Biochemist: Which surface of the target, a CTP/GMP synthase operon protein from Halobacteria, does this 76-residue minibinder cover?

The target is: MSMDAIVAGPDEDDIGEALEAAGADVARVTGVLSRPTLEEAGVLEAELYVLTDVSEATTIPIVCDLNDEIRTVVYARETIPDFIKGQLDLAVDPQLMDAAVVADELTS

The starting binder is: SYEELEEKLKEAIERGASKEEILEIIKEIVKEPGVSIRFLLLKVQYLLFVGREDKEDAREFFRELKAEAERIEKER

Here is the predicted structure of the unmutated complex.
């Protein structure tokens, strides 16, 4: 039984790659991040949503509205906007913890 | 219990407790059998970044906590 995860944004620090290596099924979302795009990526059924591009932080409330059981994680170097802090399960800085470590904990 | 210590850690971080106080709580948590240092560090990072306004201060604080937690792990 594998975890269904969405990685939204660039994978420059390899969190999507690490999740796949740990056994997750990863849907990667690039380009226009909108409610239809998130639904097409499988957000209604996904177990994990990982945001790597803080400029798209408005997707966090959208994802939570669409799926109230999804785990939300920011994996990014930039400051987390105040309006999403109450909706995150984890906020991780790639400079501080490697993707392999994070992915292993998220999938276990 | 771990649950009591985790709540104590959360409250200390949100209150802006000193580095020394937070380290002592972390030392107590790592004494519990079966505690994953890696997961503890994920929760600490989460708490620092959602509970504090100064991100660079939070990073430096986390680096010191991580170094101490790793030191404790080597001694277990």
């Amino acid at each position: 039984m594998s975890m269904d995860a969405i990685v939204a944004g660039p994978d420059e620090d390899d969190i999507g790659e690490a999740l796949e290596a740990a056994g997750a099924d990863v849907a990667r979302v690039t380009g226009v991040l909108s409610r239809p795009t998130l639904e097409e990526a499988g957000v209604l059924e996904a177990e994990l949503y990982v945001l790597t591009d803080v400029s798209e932080a408005t997707t966090i409330p959208i994802v939570c509205d669409l799926n109230d059981e999804i785990r939300t994680v920011v994996y990014a170097r930039e400051t987390i906007p105040d309006f999403i802090k109450g909706q995150l399960d984890l906020a991780v800085d790639p400079q501080l913890m490697d993707a392999a470590v994070v992915a292993d904990e998220l999938t276990s | 219990s771990y649950e009591e210590l985790e709540e104590k850690l959360k409250e200390a971080i949100e209150r802006g407790a000193s580095k020394e106080e937070i380290l002592e709580i972390i030392k107590e948590i790592v004494k519990e059998p079966g505690v994953s240092i890696r997961f503890l560090l994920l929760k600490v990072q989460y708490l620092l970044f959602v509970g504090r306004e100064d991100k660079e201060d939070a990073r430096e604080f986390f680096r010191e906590l991580k170094a101490e937690a790793e030191r404790i792990e080597k001694e277990r």

Structural biologist: The binder's third and fourth helices cover a hydrophobic patch formed by the target's Leu90, Val92, Leu96, Met97 and Val101, bordered by its charged Lys85, Asp93, Asp104 and Glu105. Every residue I number 77 or higher is the target's, and the rest are the binder's. All structures and outcomes here are computed rather than measured.

Biochemist: Is predicted binding diminished in the Arg38Pro variant?

Structural biologist: No, it is enhanced, and this becomes the working design. Proline, early in helix 3, gives up arginine's salt bridge to the target's Asp104 but still rests against Val101 and Glu105. The binder's Ser36 gains a hydrogen bond to Glu105, and Leu42 reaches Val102, so a closer local fit may outweigh the lost charge pair.

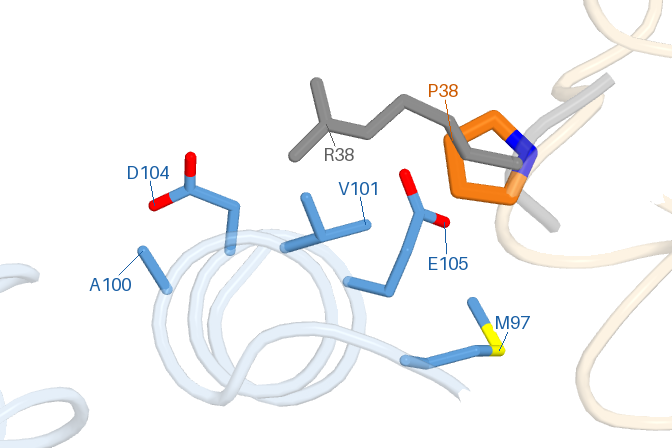
Arg38Pro near Val101, Asp104 and Glu105, with the old side chain gray, the new one orange and target residues blue. The close-ups each come from a single predicted structure, whose polar contacts are dashed; the text follows the consensus of the predictions, so the two can differ.

Biochemist: In which direction does Pro38Leu/Phe39His/Lys43Tyr/Arg63Ser push binding?

Structural biologist: Downward, in the prediction. His39 gains a hydrogen bond to the target's Glu105, but Leu38 loses that residue, Tyr43 finds no lasting partner, and Ser63 only grazes Leu96. The binder's Leu41 and Leu42 also lose Met97 and Val102, respectively. Thinner packing may be responsible, though no single mutation can be blamed.

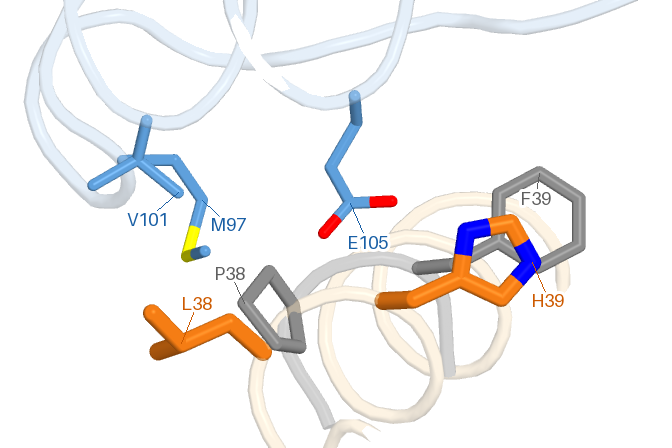
Pro38Leu/Phe39His beside the target's Met97, Val101 and Glu105.

Biochemist: Is the Phe39Arg/Gln45Asn variant's predicted binding stronger or weaker?

Structural biologist: Weaker. In the working design, Phe39 only skims the target's Glu105, while Gln45 lies against Val92 and Leu96 and hydrogen-bonds to the Asp93 backbone. The variant cannot be placed reliably on the target, so its contacts offer no explanation.

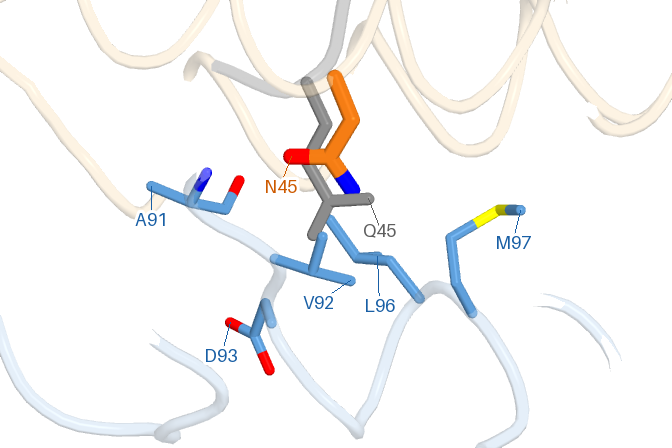
Gln45Asn with the target's Val92, Asp93 and Leu96.

Biochemist: Does Tyr46His make this a better binder?

Structural biologist: Yes, it is predicted to, and the mutation is kept. Both rings, on helix 3, touch the target's Leu88 and Leu90, but the hydrogen bond moves from the backbone of Lys85 to that of Ala91. The shorter histidine may suit that strand better. Elsewhere, the binder's Lys55 gains a salt bridge to Asp93, while Ser36 releases Glu105.

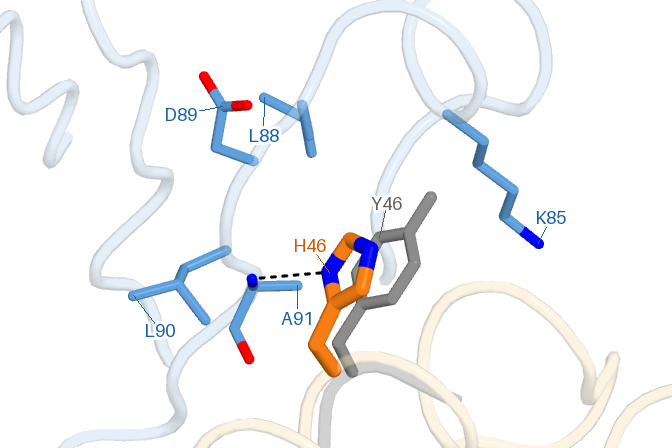
Tyr46His among the target's Lys85, Leu88, Leu90 and Ala91.

Biochemist: Quick question: does Gln45Asp improve binding?

Structural biologist: No, it is predicted to bind worse. Aspartate keeps glutamine's contacts and adds the target's Met97, but its neighbors shift. The binder's Phe49 trades Leu96 for Ile80 and Val92, Pro38 loses Val101, and His46 loses Leu88. With these neighbors, placing a charge against hydrophobic residues may cost more than it returns.

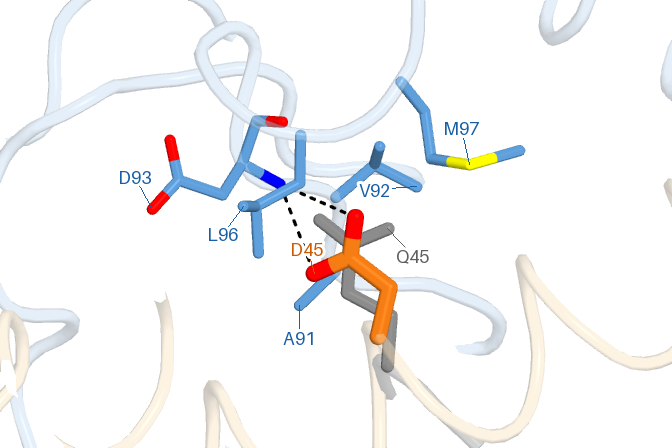
Gln45Asp with the target's Val92, Asp93, Leu96 and Met97.

Biochemist: Is binding diminished in the Phe39Lys/Gln45Met variant?

Structural biologist: No, modelled binding is enhanced, and both mutations join the working design. Met45 gives up the backbone hydrogen bond but spreads across the target's Val92, Asp93, Leu96 and Met97. Lys39, like the phenylalanine, hardly meets Glu105. A flexible, nonpolar side chain plausibly suits the patch, although its effect isn't isolated.

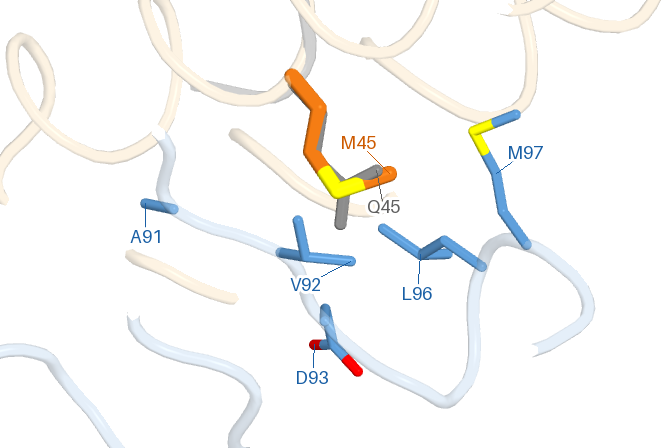
Gln45Met with the target's Val92, Asp93, Leu96 and Met97.

Biochemist: Which way does Lys8Ala/Met45Ile/Phe49Asn/Val50Met push binding?

Structural biologist: Downward, as computed. The branched Ile45 loses methionine's contacts with the target's Asp93 and Met97. Asn49 leaves Asp93 and Leu96 for Ile80 and Ala91, hydrogen-bonding to the latter's backbone, and the Met50 backbone bonds to Lys85. Ala8 is away from the interface. The new polar contacts may not repay the lost packing.

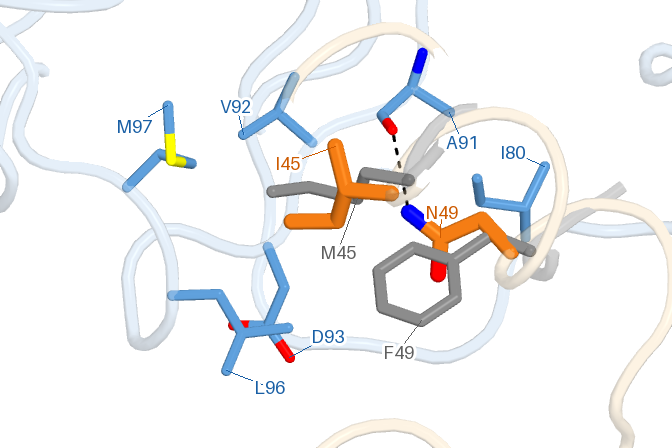
Met45Ile/Phe49Asn near the target's Ile80, Ala91, Val92 and Leu96.

Biochemist: Pick the word for binding with Pro38Glu/Leu42Phe/Arg52Asp/Phe62Leu: stronger or weaker?

Structural biologist: Weaker, by a large predicted margin. Phe42 adds the target's Leu90 and Val101 to leucine's contacts, but Glu38 loses proline's hold on Val101 and Glu105, Leu62 loses Met97, and the loop's Asp52 has no stable partner. Extra negative charge facing an acidic target may also hurt.

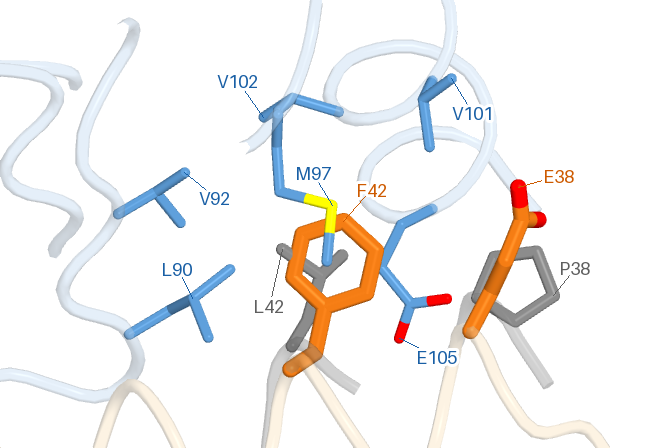
Leu42Phe/Pro38Glu by the target's Val92, Met97, Val101 and Glu105.

Biochemist: Does Lys27Arg/Met45Asp make a better binder?

Structural biologist: No, a worse one in the prediction. Arg27, on helix 2, stays clear of the target. Asp45 hydrogen-bonds to the target's Asp93 backbone, but again the binder's Phe49 leaves Leu96 for Ile80, Pro38 loses Val101, and His46 loses Leu88. The repetition suggests that aspartate fits poorly in these surroundings.

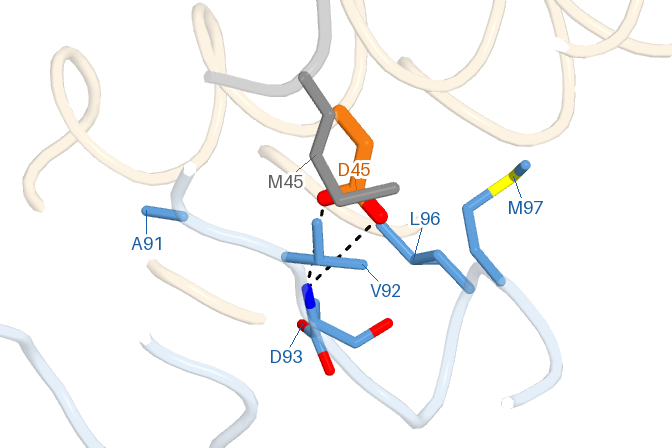
Met45Asp with the target's Val92, Asp93, Leu96 and Met97.

Biochemist: Briefly, does Val50Leu/Lys55Met/Arg63Asp/Lys66Arg improve binding?

Structural biologist: No, predicted binding is far worse. On helix 4, Met55 cannot reproduce lysine's salt bridge to the target's Asp93 or its hydrogen bonds to the Arg77 and Glu78 backbones. Asp63 nearly loses Leu96. New hydrogen bonds, from the Leu50 backbone to Lys85 and from Arg66 to the Leu96 backbone, apparently cannot compensate.

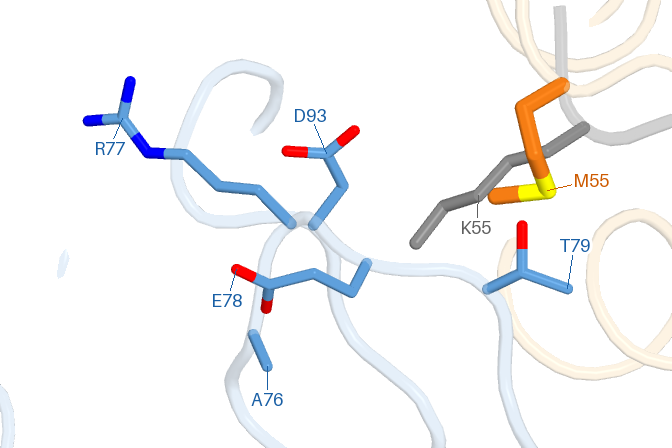
Lys55Met near the target's Arg77, Glu78, Thr79 and Asp93.

Biochemist: Is binding diminished in the Pro38Leu/Met45Arg variant?

Structural biologist: Yes, greatly diminished in the prediction. Pro38 and Met45 both cover hydrophobic target residues in the working design, and a bulky, charged arginine might be hard to accommodate against Val92 and Met97. That is conjecture, since the variant yields no trustworthy arrangement.

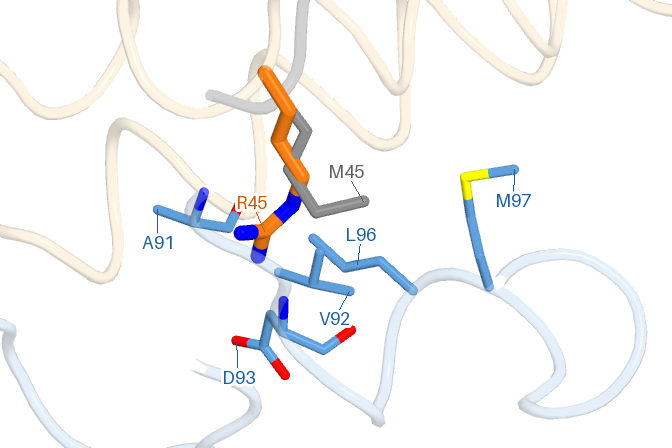
Met45Arg laid onto the earlier design's pose, by the target's Val92, Leu96 and Met97.

Biochemist: In which direction does Leu42Ser/Val50Glu push predicted binding?

Structural biologist: Steeply downward. Serine removes a leucine that sits against the target's Val92, Met97, Val102 and Glu105, while glutamate replaces the valine touching Lys85. Losing a hydrophobic anchor is a plausible cause, but the variant's placement is too uncertain to show it.

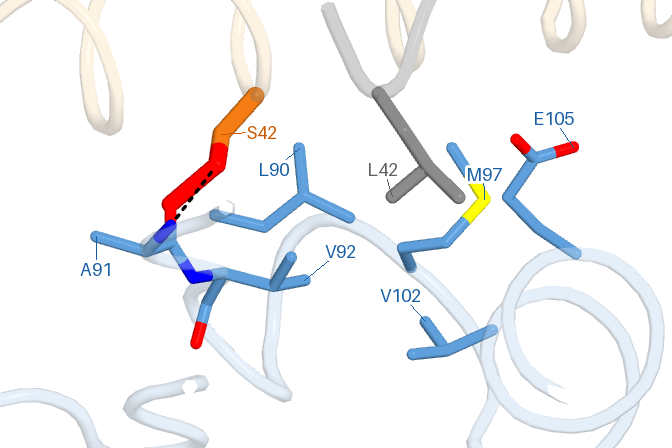
Leu42Ser with the target's Val92, Met97, Val102 and Glu105.

Biochemist: Stronger or weaker with Met45Asp/Phe49Ser/Glu53Asp/Phe61Leu?

Structural biologist: Stronger, as modelled, and this becomes the working design. Asp45 keeps methionine's partners and bonds to the target's Asp93 backbone. Ser49 leaves Asp93 and Leu96 for Ala91, and the binder's His46 gains a backbone-to-backbone hydrogen bond with Ala91. In the loop, Asp53 forms a salt bridge to Lys85 despite the nearby negative Asp82, while Leu61 stays off the interface. Shrinking residue 49 may let aspartate settle where it previously fared badly, but these mutations can't be separated.

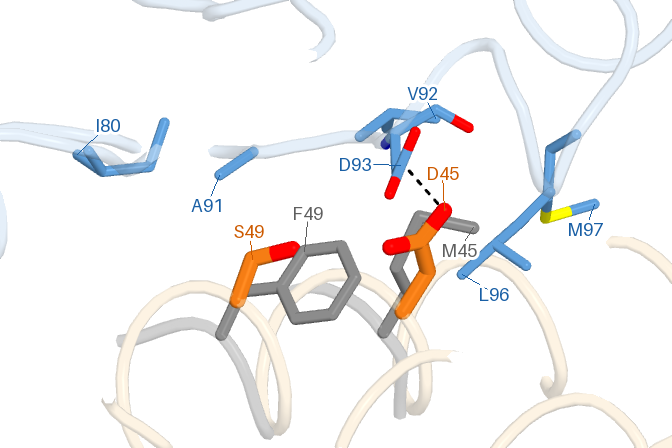
Met45Asp/Phe49Ser along the target's Ala91, Val92, Asp93 and Leu96.

Biochemist: Does Ser36Asp/Leu41Ile/Asp53Asn/Phe62Leu make a better binder?

Structural biologist: No, a far worse one is predicted. Neutral Asn53 loses the salt bridge to the target's Lys85, Leu62 loses Met97, and the binder's Asp45 no longer nestles against Asp93 and Leu96. Ile41 retains Met97, and Asp36 engages nothing. The lost charge pair and looser packing could both contribute.

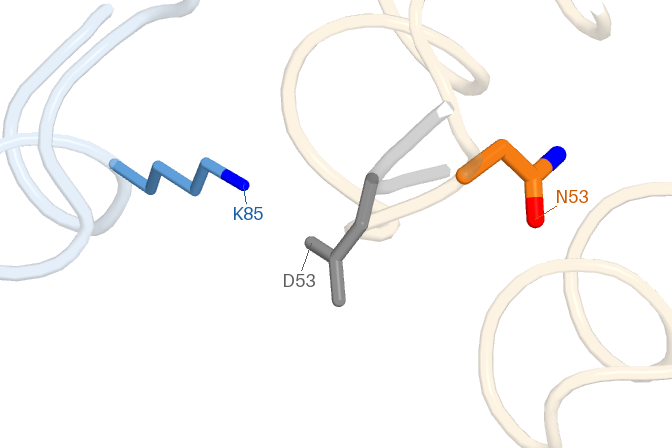
Asp53Asn beside the target's Lys85.

Biochemist: Quick question: does Glu28Arg/Ile29Leu/Asp45Ile/Lys55Ile improve binding?

Structural biologist: No, computed binding is worse. Ile45 still covers the hydrophobic patch, but its side chain cannot hydrogen-bond to the target's Asp93 backbone. Ile55 exchanges the Asp93 salt bridge for contact with Glu78, and the binder's His46 loses its backbone pairing with Ala91. The helix 2 mutations lie outside the interface, so the missing polar links seem the likelier cause.

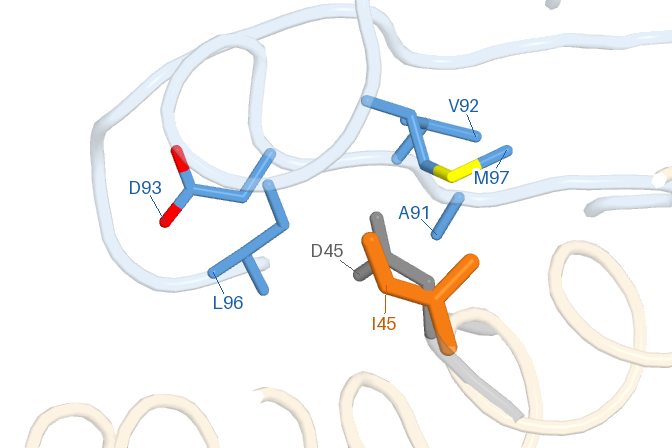
Asp45Ile with the target's Val92, Asp93, Leu96 and Met97.

Biochemist: Is binding diminished in the Lys27Arg/Pro38Arg/Leu47Phe/Val50Met variant?

Structural biologist: No, predicted binding is enhanced, and these mutations are carried forward. Pro38 has only a glancing contact by now, whereas the restored arginine lies on the target's Val101 and forms salt bridges to Asp104 and Glu105. That may explain why arginine is welcome here after losing to proline earlier. Met50 also keeps Lys85 and reaches Ala91, so the credit may be shared. Arg27 and Phe47 make no lasting target contact.

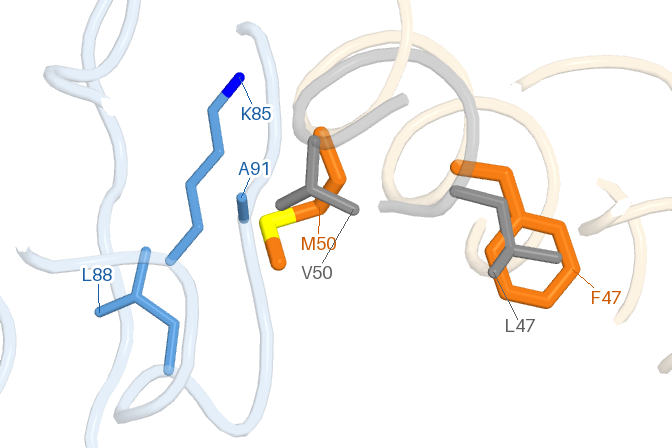
Val50Met/Leu47Phe near the target's Lys85, Leu88 and Ala91.

Biochemist: Which way does Arg59Glu push predicted binding?

Structural biologist: Downward. Arg59, on helix 4, forms a salt bridge with the target's Asp93, hydrogen-bonds to the Arg77 backbone and touches Gln95 and Leu96. Glutamate keeps only Leu96, and the binder's Asp53 loses its bridge to Lys85. This lone mutation suggests that a positive charge belongs opposite Asp93.

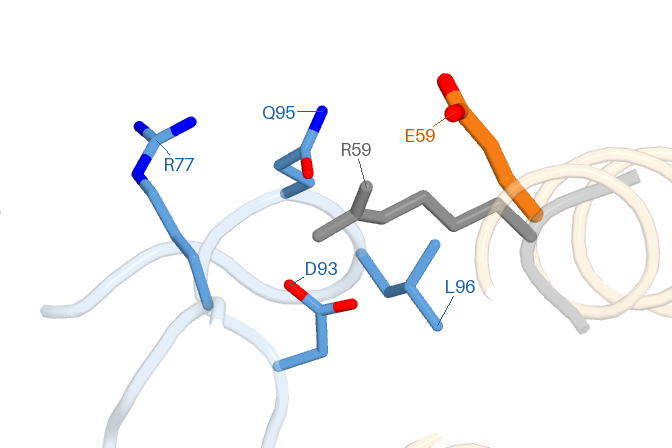
Arg59Glu among the target's Arg77, Asp93, Gln95 and Leu96.

Biochemist: Is the Leu42Met variant's binding stronger or weaker?

Structural biologist: Neither; it is predicted to be about equal, so leucine stays. Methionine keeps the target's Met97 and Glu105 and trades Val92 for Leu90 and Val102. The binder's Leu41 loses Met97, and Asp53 loses its links to Thr79 and Lys85. Gains and losses may roughly cancel.

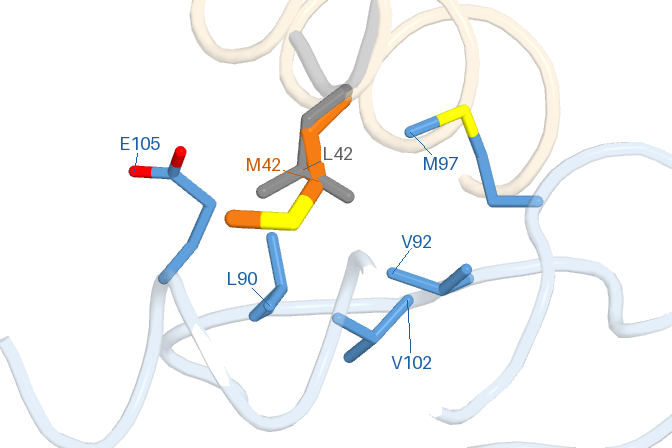
Leu42Met with the target's Leu90, Val92, Met97 and Val102.

Biochemist: Which design comes out best overall?

Structural biologist: The working design, which carries Lys27Arg/Phe39Lys/Gln45Asp/Tyr46His/Leu47Phe/Phe49Ser/Val50Met/Glu53Asp/Phe61Leu. It is predicted to bind far better than the start, with a confidently modelled interface.

Its sequence is: SYEELEEKLKEAIERGASKEEILEIIREIVKEPGVSIRKLLLKVDHFLSMGRDDKEDARELFRELKAEAERIEKER

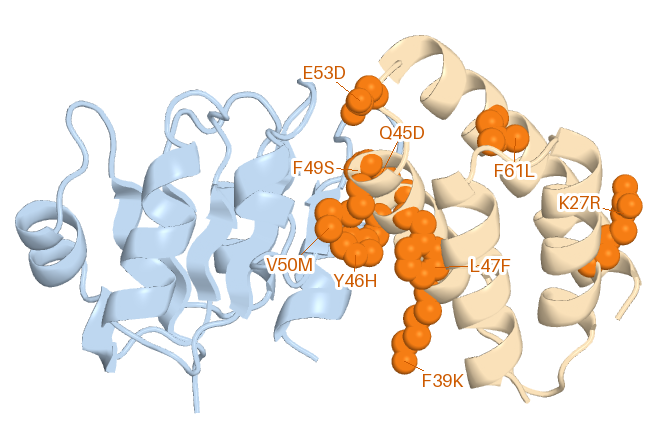
The final complex, with the target pale blue, the binder pale orange and side chains that differ from the start as orange spheres.

Biochemist: So what does this target want from a binder?

Structural biologist: The predictions favor a hydrophobic center, with Leu41, leucine or methionine at 42, and Phe62 covering the patch around the target's Met97. Beside it, they favor hydrogen bonds to the target's backbone, from His46 to Ala91 and from Asp45 to Asp93. Position 45 depends on context: methionine does well alongside Phe49, while aspartate comes out ahead only in a combination that includes the small Ser49.

At the rim, they favor complementary charges: Lys55 and Arg59 facing the target's Asp93, Asp53 facing Lys85 with Met50 packed alongside, and, in the final setting, Arg38 facing Asp104 and Glu105. They argue against reversing the charge at 59. Less certainly, because the mutations come in groups, they disfavor nonpolar residues at 55, serine at 42, asparagine at 53, leucine at 38 or 62, and isoleucine or arginine at 45.